The surface covered by this minibinder lay on a DUF6265 domain-containing protein from Cytophagaceae. It was made of strands and their neighboring loops, with charged side chains set among hydrophobic ones. All structures and binding outcomes described here came from computation, not from measurement.

Target sequence: MKKQIMIMSVCLLIAGASQAQVKEFAWLVGTWKIKDKMVFERWKPARDGKALEGFSFRIKGTDTVAMEQIRFIYEGNSFHYIPDLAGDQPPVDFKLTQHNAQGFVAENPQHDFPKVIRYKLIRKENADVIEASIEGDGKVIPYHFERVK

Starting binder: EVYFPPGFSLAVKVEDPELGKLIEKALDVVYDAIAKGKSKKEIKKAIKALLKLGKKAAKKGNPKVVKKIVQYVKALLKNNGIDIDVDPDFN

Predicted starting complex, target first:
């Protein structure tokens, strides 16, 4: 009985592919709106199924203003949250230091601000919520996202 | 304190709340000009107004405000396919 349980546990650990591990964050997929603002974050699976792709934008009337792209990947035995503002700056790599089925914490202590990014999923009857924040140097800036559709 | 934009790789703090509100309004004019596909001249005018307020905020507290606004606006223009050169001395 102990050997069978241990063998099954090992098989489950070995079955962990990068595509399977990104599935832990499938709850992120969809469109999220900042409460009281026409500011959005849309997430979709990458075409290869090994990453999630985020895109932040603002709506002005019927028009869209693109803001920031984000890649969420599994690489080097870690998850990475990588925003890319696209200007003259390189992408900024935040390594996930904590994660579960309800959220994550991503850190880059070398970045000026923020140094920490947090997402916490809160499931609600009428719409899911993400309580997110950016943090650094004793400051916390909260964001309240509600799932659209 | 006022923070904008909510981009996860960049935020800027403005110590004066009234000046922070004016900066947010000026940035909204830039967003609107981009969204409406206004001319480069009109977009430059909106950016000049934003940067003038940013310079005022930098003198009142946060010396990094102008640099961060330039950084953000350059990215915003590039992400929306608009070829305008912006720097801290943009007037």
């Amino acid at each position: 009985m102990k050997k069978q349980i241990m063998i099954m546990s090992v098989c489950l650990l070995i079955a962990g592919a990068s595509q399977a591990q990104v599935k832990e964050f499938a709850w992120l997929v969809g469109t999220w709106k900042i409460k009281d603002k026409m500011v959005f974050e849309r997430w979709k699976p990458a075409r290869d199924g090994k990453a999630l792709e985020g895109f932040s934008f603002r709506i002005k009337g019927t028009d869209t203003v693109a803001m920031e792209q984000i890649r969420f990947i599994y690489e080097g035995n870690s998850f990475h949250y990588i925003p890319d503002l696209a200007g003259d700056q390189p992408p900024v790599d935040f390594k996930l230091t904590q994660h579960n089925a309800q959220g994550f914490v991503a850190e880059n202590p070398q970045h000026d601000f923020p140094k920490v990014i947090r997402y916490k999923l809160i499931r609600k009857e009428n719409a899911d919520v993400i309580e997110a924040s950016i943090e650094g140097d004793g400051k916390v800036i909260p964001y309240h996202f509600e799932r659209v559709k | 304190e006022v923070y904008f934009p909510p981009g996860f790789s960049l935020a800027v703090k403005v110590e004066d709340p009234e000046l922070g509100k004016l900066i947010e309004k000026a940035l909204d004019v830039v967003y609107d000009a981009i969204a409406k596909g206004k001319s480069k001249k009109e977009i430059k005018k909106a950016i000049k107004a934003l940067l003038k307020l940013g310079k005022k905020a930098a003198k009142k507290g946060n010396p990094k405000v102008v640099k961060k606004i330039v950084q953000y606006v350059k990215a915003l223009l590039k992400n929306n396919g608009i070829d305008i050169d912006v720097d801290p001395d943009f007037n």

At the outset, the binder's first strand lay against the target's Met67, Ile141 and Tyr143. Its first helix met target Arg58, Lys60 and Val65, while its third reached Ala66, Asp88 and Asp112. Each variant was made from the running best and compared with it.

## Variant 1: positions 7 and 37

With binder Gly7 changed to Ser and Gly37 to Lys, the modelled interaction got stronger. Gly7 had only grazed target Glu68, whereas the serine rested against Leu85. Lys37 brought a previously unengaged loop position just within reach of target Asp63, a complementary charge. Either mutation could have helped, and both entered the running best.

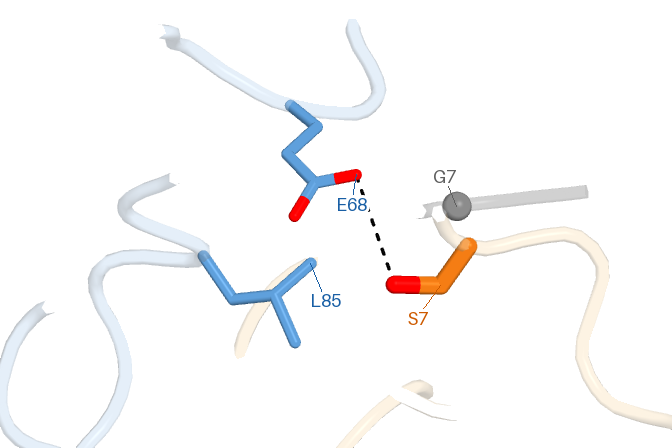
Gly7 to Ser near target Glu68 and Leu85, with the old side chain gray, the new one orange and target residues blue. Each close-up shows one of several predicted models, with close polar atoms joined by dashes; a bond that most other predictions lack is treated as absent in the text.

## Variant 2: positions 9 and 80

Binder Ser9 to Ala, together with Asn80 to Trp, sharply decreased predicted affinity and left no reliable bound arrangement. Ser9 had hydrogen-bonded to target Glu68, and Asn80 to the backbone of target Ala66. Alanine lacked the hydroxyl and tryptophan was far bulkier than asparagine, so either could have been responsible.

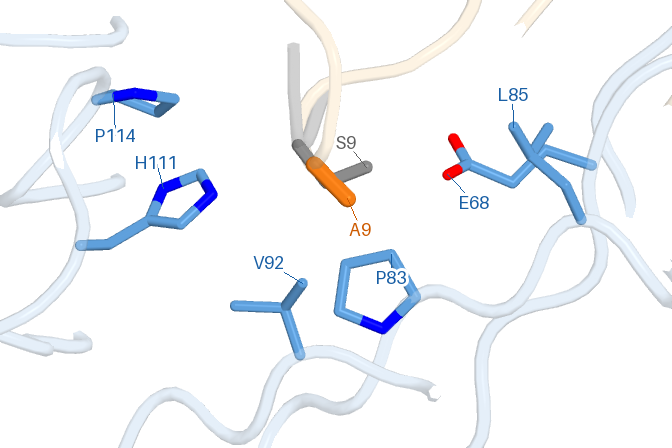
Ser9 to Ala, with target Glu68, Pro83, Val92 and His111.

## Variant 3: positions 68 and 72

The modelled interaction became much weaker when binder Lys68 went to Arg and Tyr72 to Pro. Arginine preserved the salt bridge to target Asp112, but proline scarcely reached target Leu85, on which the tyrosine had rested. Proline may also have distorted the third helix, although its effect was not isolated.

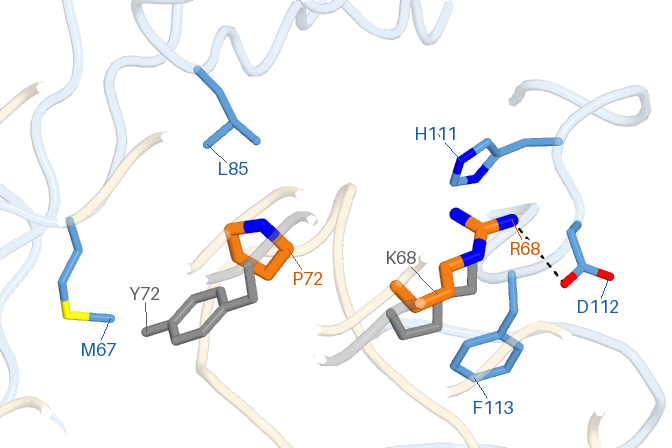
Lys68 to Arg and Tyr72 to Pro, with target Leu85, His111 and Asp112.

## Variant 4: position 7

Changing binder Ser7 to Ala decreased predicted affinity. Serine had sat against target Leu85, while alanine only brushed Leu85 and Glu68. The side chains differed by just a hydroxyl, suggesting that this polar group was useful beside the acidic Glu68.

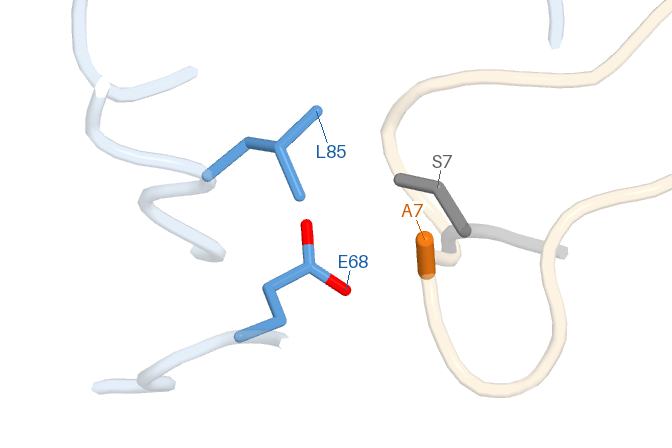
Ser7 to Ala beside target Glu68 and Leu85.

## Variant 5: position 80

Binder Asn80 to Phe made the modelled interaction far weaker, with no trustworthy placement on the target. Asparagine had fitted against target Val65 and Ala66, hydrogen-bonding to the latter's backbone. A phenyl ring could not make that bond and probably needed more room.

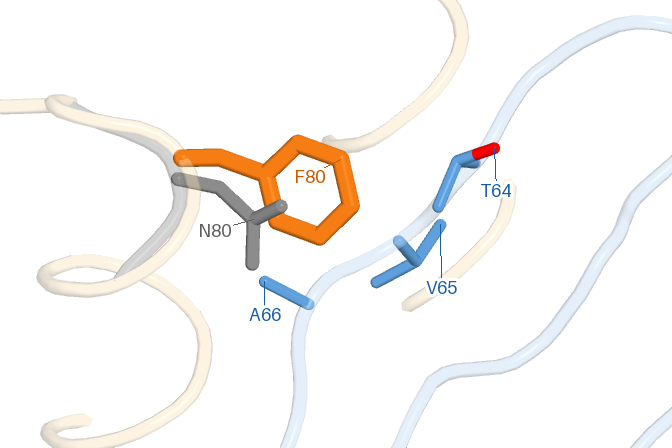
Asn80 to Phe, overlaid on the earlier pose, with target Thr64, Val65 and Ala66.

## Variant 6: positions 8 and 72

Predicted affinity increased with binder Phe8 to Lys and Tyr72 to Phe. Phe8 had touched target Phe145. Lysine kept the backbone hydrogen bond to target Glu68, added a salt bridge to Glu41, and lay against Tyr81, Pro83, Tyr119, Ile134 and Tyr143. Its hydrocarbon stem and charged tip seemed suited to this mixed pocket. Binder Phe72 stayed on target Leu85, as tyrosine had. The contacts pointed toward the lysine, but it was not tested alone. Both mutations were carried forward.

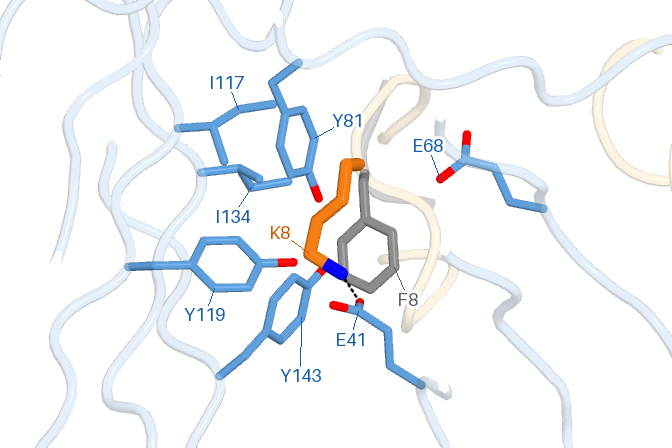
Phe8 to Lys among target Glu41, Glu68, Tyr81, Tyr119 and Tyr143.

## Variant 7: positions 6 and 7

Binder Pro6 to Gln and Ser7 to Gly gave a weaker modelled interaction. Proline's contacts with target Val39 and Met67 gave way to a glancing one with Tyr143. Glycine lost the hydrogen bond that Ser7 made to target Glu68 in the running best. This agreed with the alanine result, though the glutamine may have contributed.

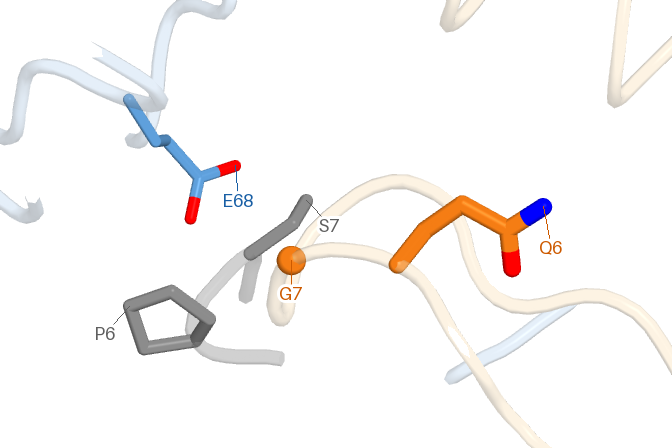
Pro6 to Gln and Ser7 to Gly near target Glu68, with the old binder overlaid on the new pose.

## Variant 8: position 31

Predicted affinity fell steeply on changing binder Tyr31 to Ala. The ring had lain against target Arg58 and Lys60, whose long, positively charged side chains make good partners for an aromatic face. Alanine hardly reached Arg58. Binder Asp28 also switched its salt bridge from target Lys60 to Arg58, and binder Ile34 left target Val65, suggesting that the tyrosine helped seat the helix.

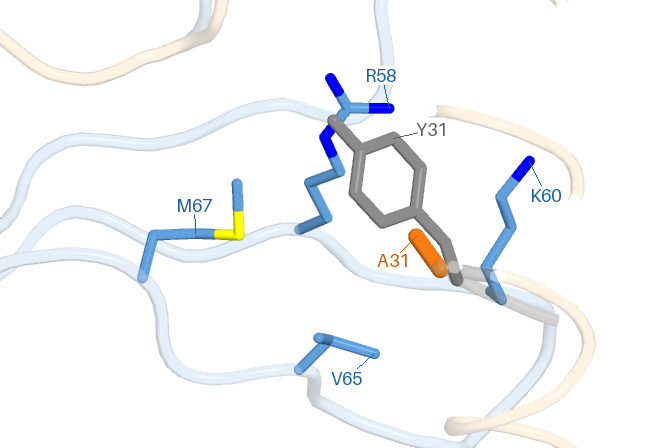
Tyr31 to Ala, with target Arg58, Lys60 and Val65.

## Variant 9: positions 8 and 31

Returning binder Lys8 to Phe while changing Tyr31 to Glu greatly weakened the modelled interaction. Phenylalanine retained the backbone bond to target Glu68 but gave up the Glu41 salt bridge and the pocket contacts. Glu31 stayed against target Arg58 and Lys60 and paired with Arg58's charge. The two effects could not be separated here.

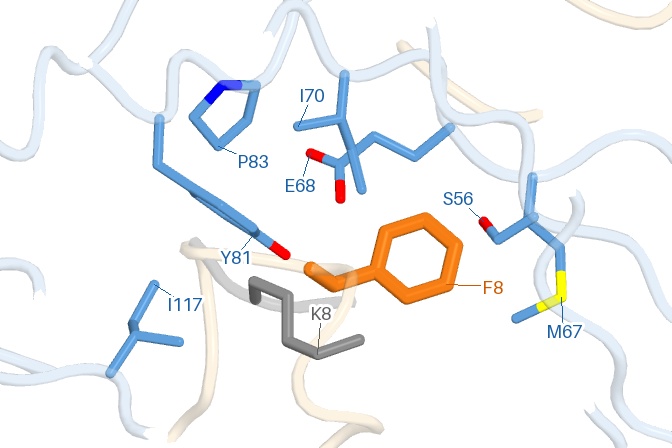
Lys8 to Phe, with target Glu68, Tyr81, Pro83 and Ile117.

## Variant 10: position 34

With binder Ile34 changed to Met, predicted affinity decreased. Isoleucine had leaned on target Val65, but methionine found no lasting partner. Both were hydrophobic, so the compact, branched shape probably mattered.

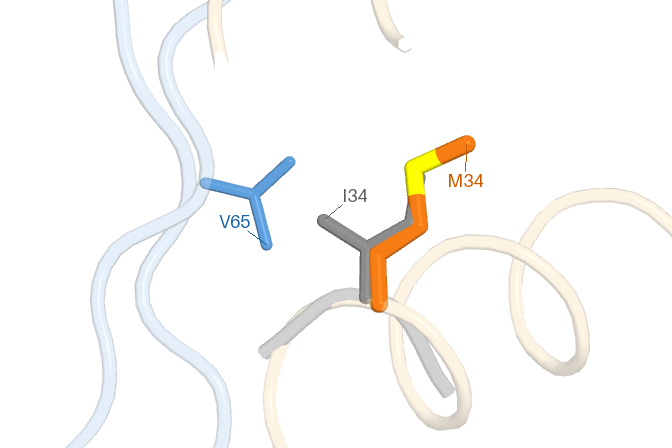
Ile34 to Met beside target Val65.

## Variant 11: position 31

On its own, binder Tyr31 to Glu produced a large decrease in predicted affinity. Glutamate again touched target Arg58 and Lys60 and formed a salt bridge with Arg58, while binder Lys8 lost its backbone bond to target Glu68. A complementary charge apparently could not replace the broad ring. This mutation could also have accounted for the previous double mutant containing it.

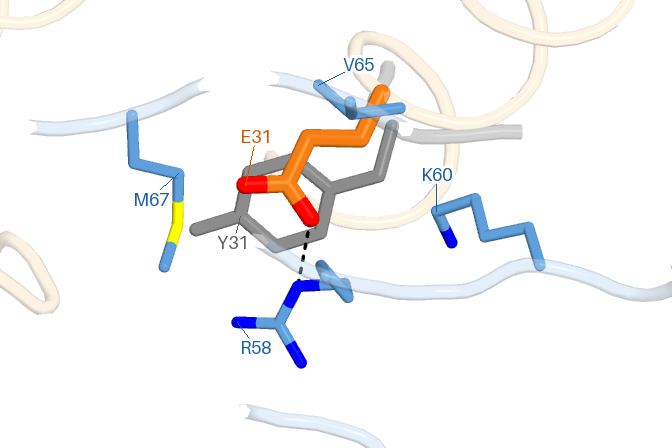
Tyr31 to Glu facing target Arg58 and Lys60.

## Variant 12: position 9

The modelled interaction weakened with binder Ser9 to Gly. Serine had hydrogen-bonded to target Glu68, Gln89 and His111 through its side chain or backbone, and nestled against Pro83 and Val92. Glycine had only a backbone bond to Glu68. Losing the hydroxyl and loosening the loop were both plausible causes.

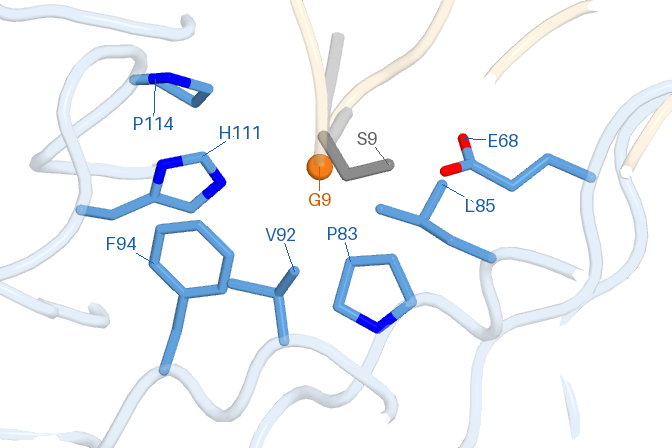
Ser9 to Gly among target Glu68, Pro83, Val92 and His111.

## Variant 13: position 6

Binder Pro6 to Phe increased predicted affinity. Proline had contacted target Val39 and Met67, yet phenylalanine merely skimmed Met67. Neighboring binder Pro5 gained contact with target Ile141, but other contacts were lost, and the interface offered no clear explanation. This variant became the running best.

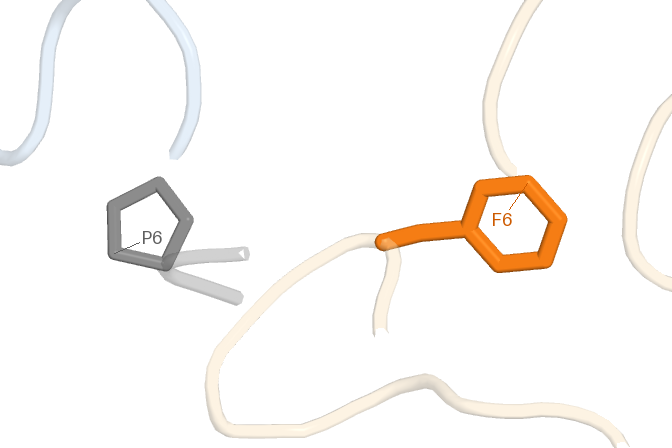
Pro6 to Phe, with the old binder overlaid on the new pose and no target residue near enough to draw.

## Variant 14: positions 1 and 10

After binder Glu1 to Pro and Leu10 to Ala, the modelled interaction was much weaker and the binder's position uncertain. Glu1 had formed a salt bridge with target Lys139, and Leu10 had lain on target Leu85. The variant removed a charge and trimmed a hydrophobic side chain, and either loss might have mattered.

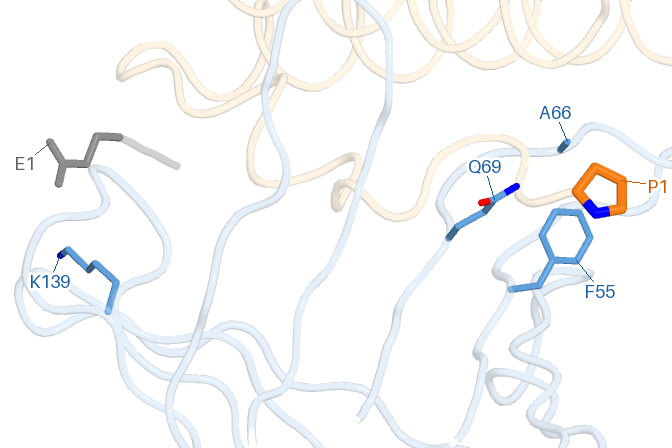
Glu1 to Pro, overlaid on the earlier pose, with target Phe55, Ala66, Gln69 and Lys139.

## Variant 15: positions 1 and 28

Binder Glu1 to Ala with Asp28 to Thr caused a steep drop in predicted affinity, and no dependable complex emerged. These acids had paired with target Lys139 and Lys60, respectively, which neutral replacements could not do. Both variants lacking Glu1 fared badly, but each carried a second mutation.

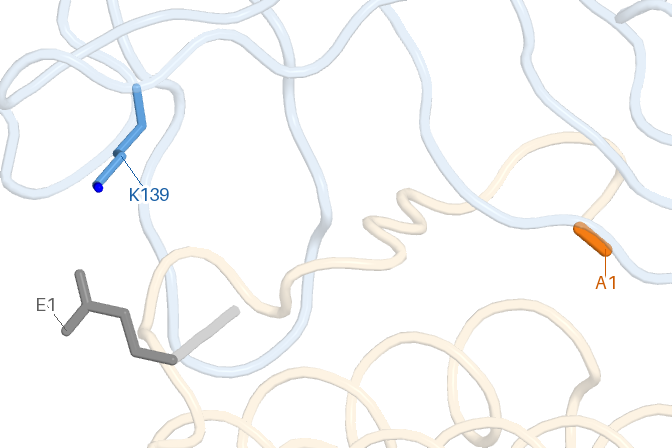
Glu1 to Ala near target Lys139, overlaid on the earlier pose.

## Variant 16: positions 76 and 79

Predicted affinity decreased for binder Leu76 to Met combined with Asn79 to Gly. Methionine, like leucine, only brushed target Val65, Ala66 and Met67. Glycine lost asparagine's hydrogen bonds to the backbone of target Met67 and Leu85, making it the likelier, though unproven, cause.

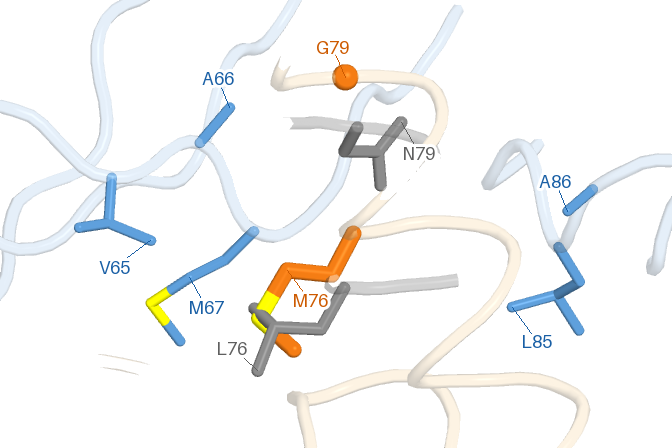
Leu76 to Met and Asn79 to Gly, with target Ala66, Met67 and Leu85.

## Variant 17: position 72

Binder Phe72 to Leu left predicted affinity essentially unchanged. The ring had rested on target Met67 and Leu85, whereas leucine only just met Met67. Contacts gained by binder Lys8 and Ser9 may have compensated. The running best kept its phenylalanine.

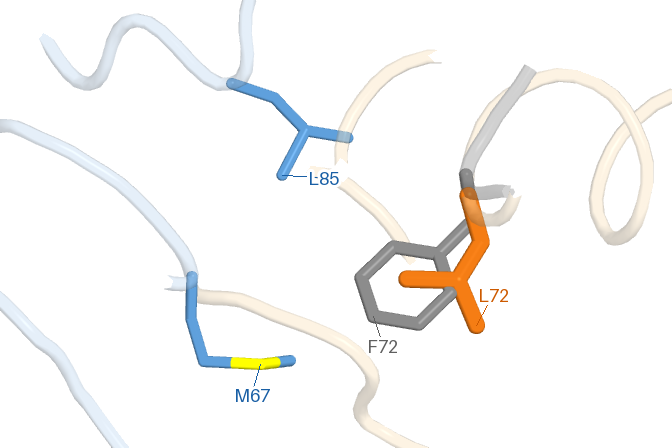
Phe72 to Leu beside target Met67 and Leu85.

## The final design and the target's preferences

The best design overall was variant 13, with a modelled interaction far stronger than that of the start. It carried Pro6 to Phe, Gly7 to Ser, Phe8 to Lys, Gly37 to Lys and Tyr72 to Phe.

Final binder: EVYFPFSKSLAVKVEDPELGKLIEKALDVVYDAIAKKKSKKEIKKAIKALLKLGKKAAKKGNPKVVKKIVQFVKALLKNNGIDIDVDPDFN

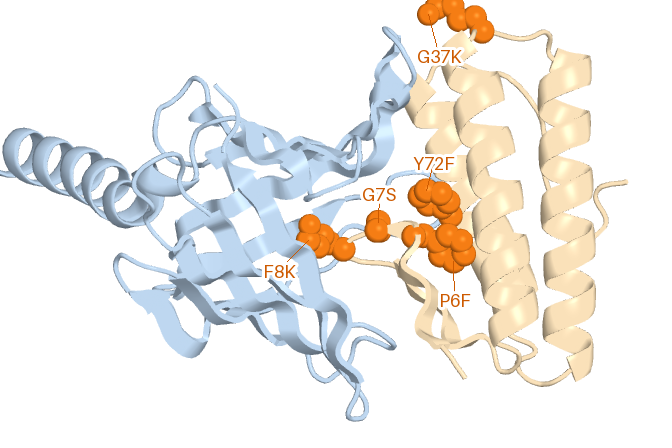
The final complex, with the target pale blue, the binder pale orange and side chains differing from the start as orange spheres.

Single mutations gave the firmest guidance. The predictions favored serines at binder positions 7 and 9 beside target Glu68, tyrosine at 31 against Arg58, branched isoleucine at 34 on Val65, and asparagine at 80 bonding to the Ala66 backbone. They also preferred phenylalanine to proline at binder position 6, for unclear reasons, and accepted phenylalanine or leucine at 72.

Paired mutations gave more tentative support to binder Lys8 reaching target Glu41, binder Lys37 near target Asp63, and binder Asn79 bonding to the target backbone. The same was true of binder Leu10 on target Leu85, and of acids at binder positions 1 and 28 opposite target Lys139 and Lys60.

The predictions disfavored stripping the hydroxyls from binder positions 7 and 9, exchanging the ring at 31 for a small or acidic side chain, and placing methionine at 34, an aromatic residue at 80 or, less certainly, proline at 72 in the helix.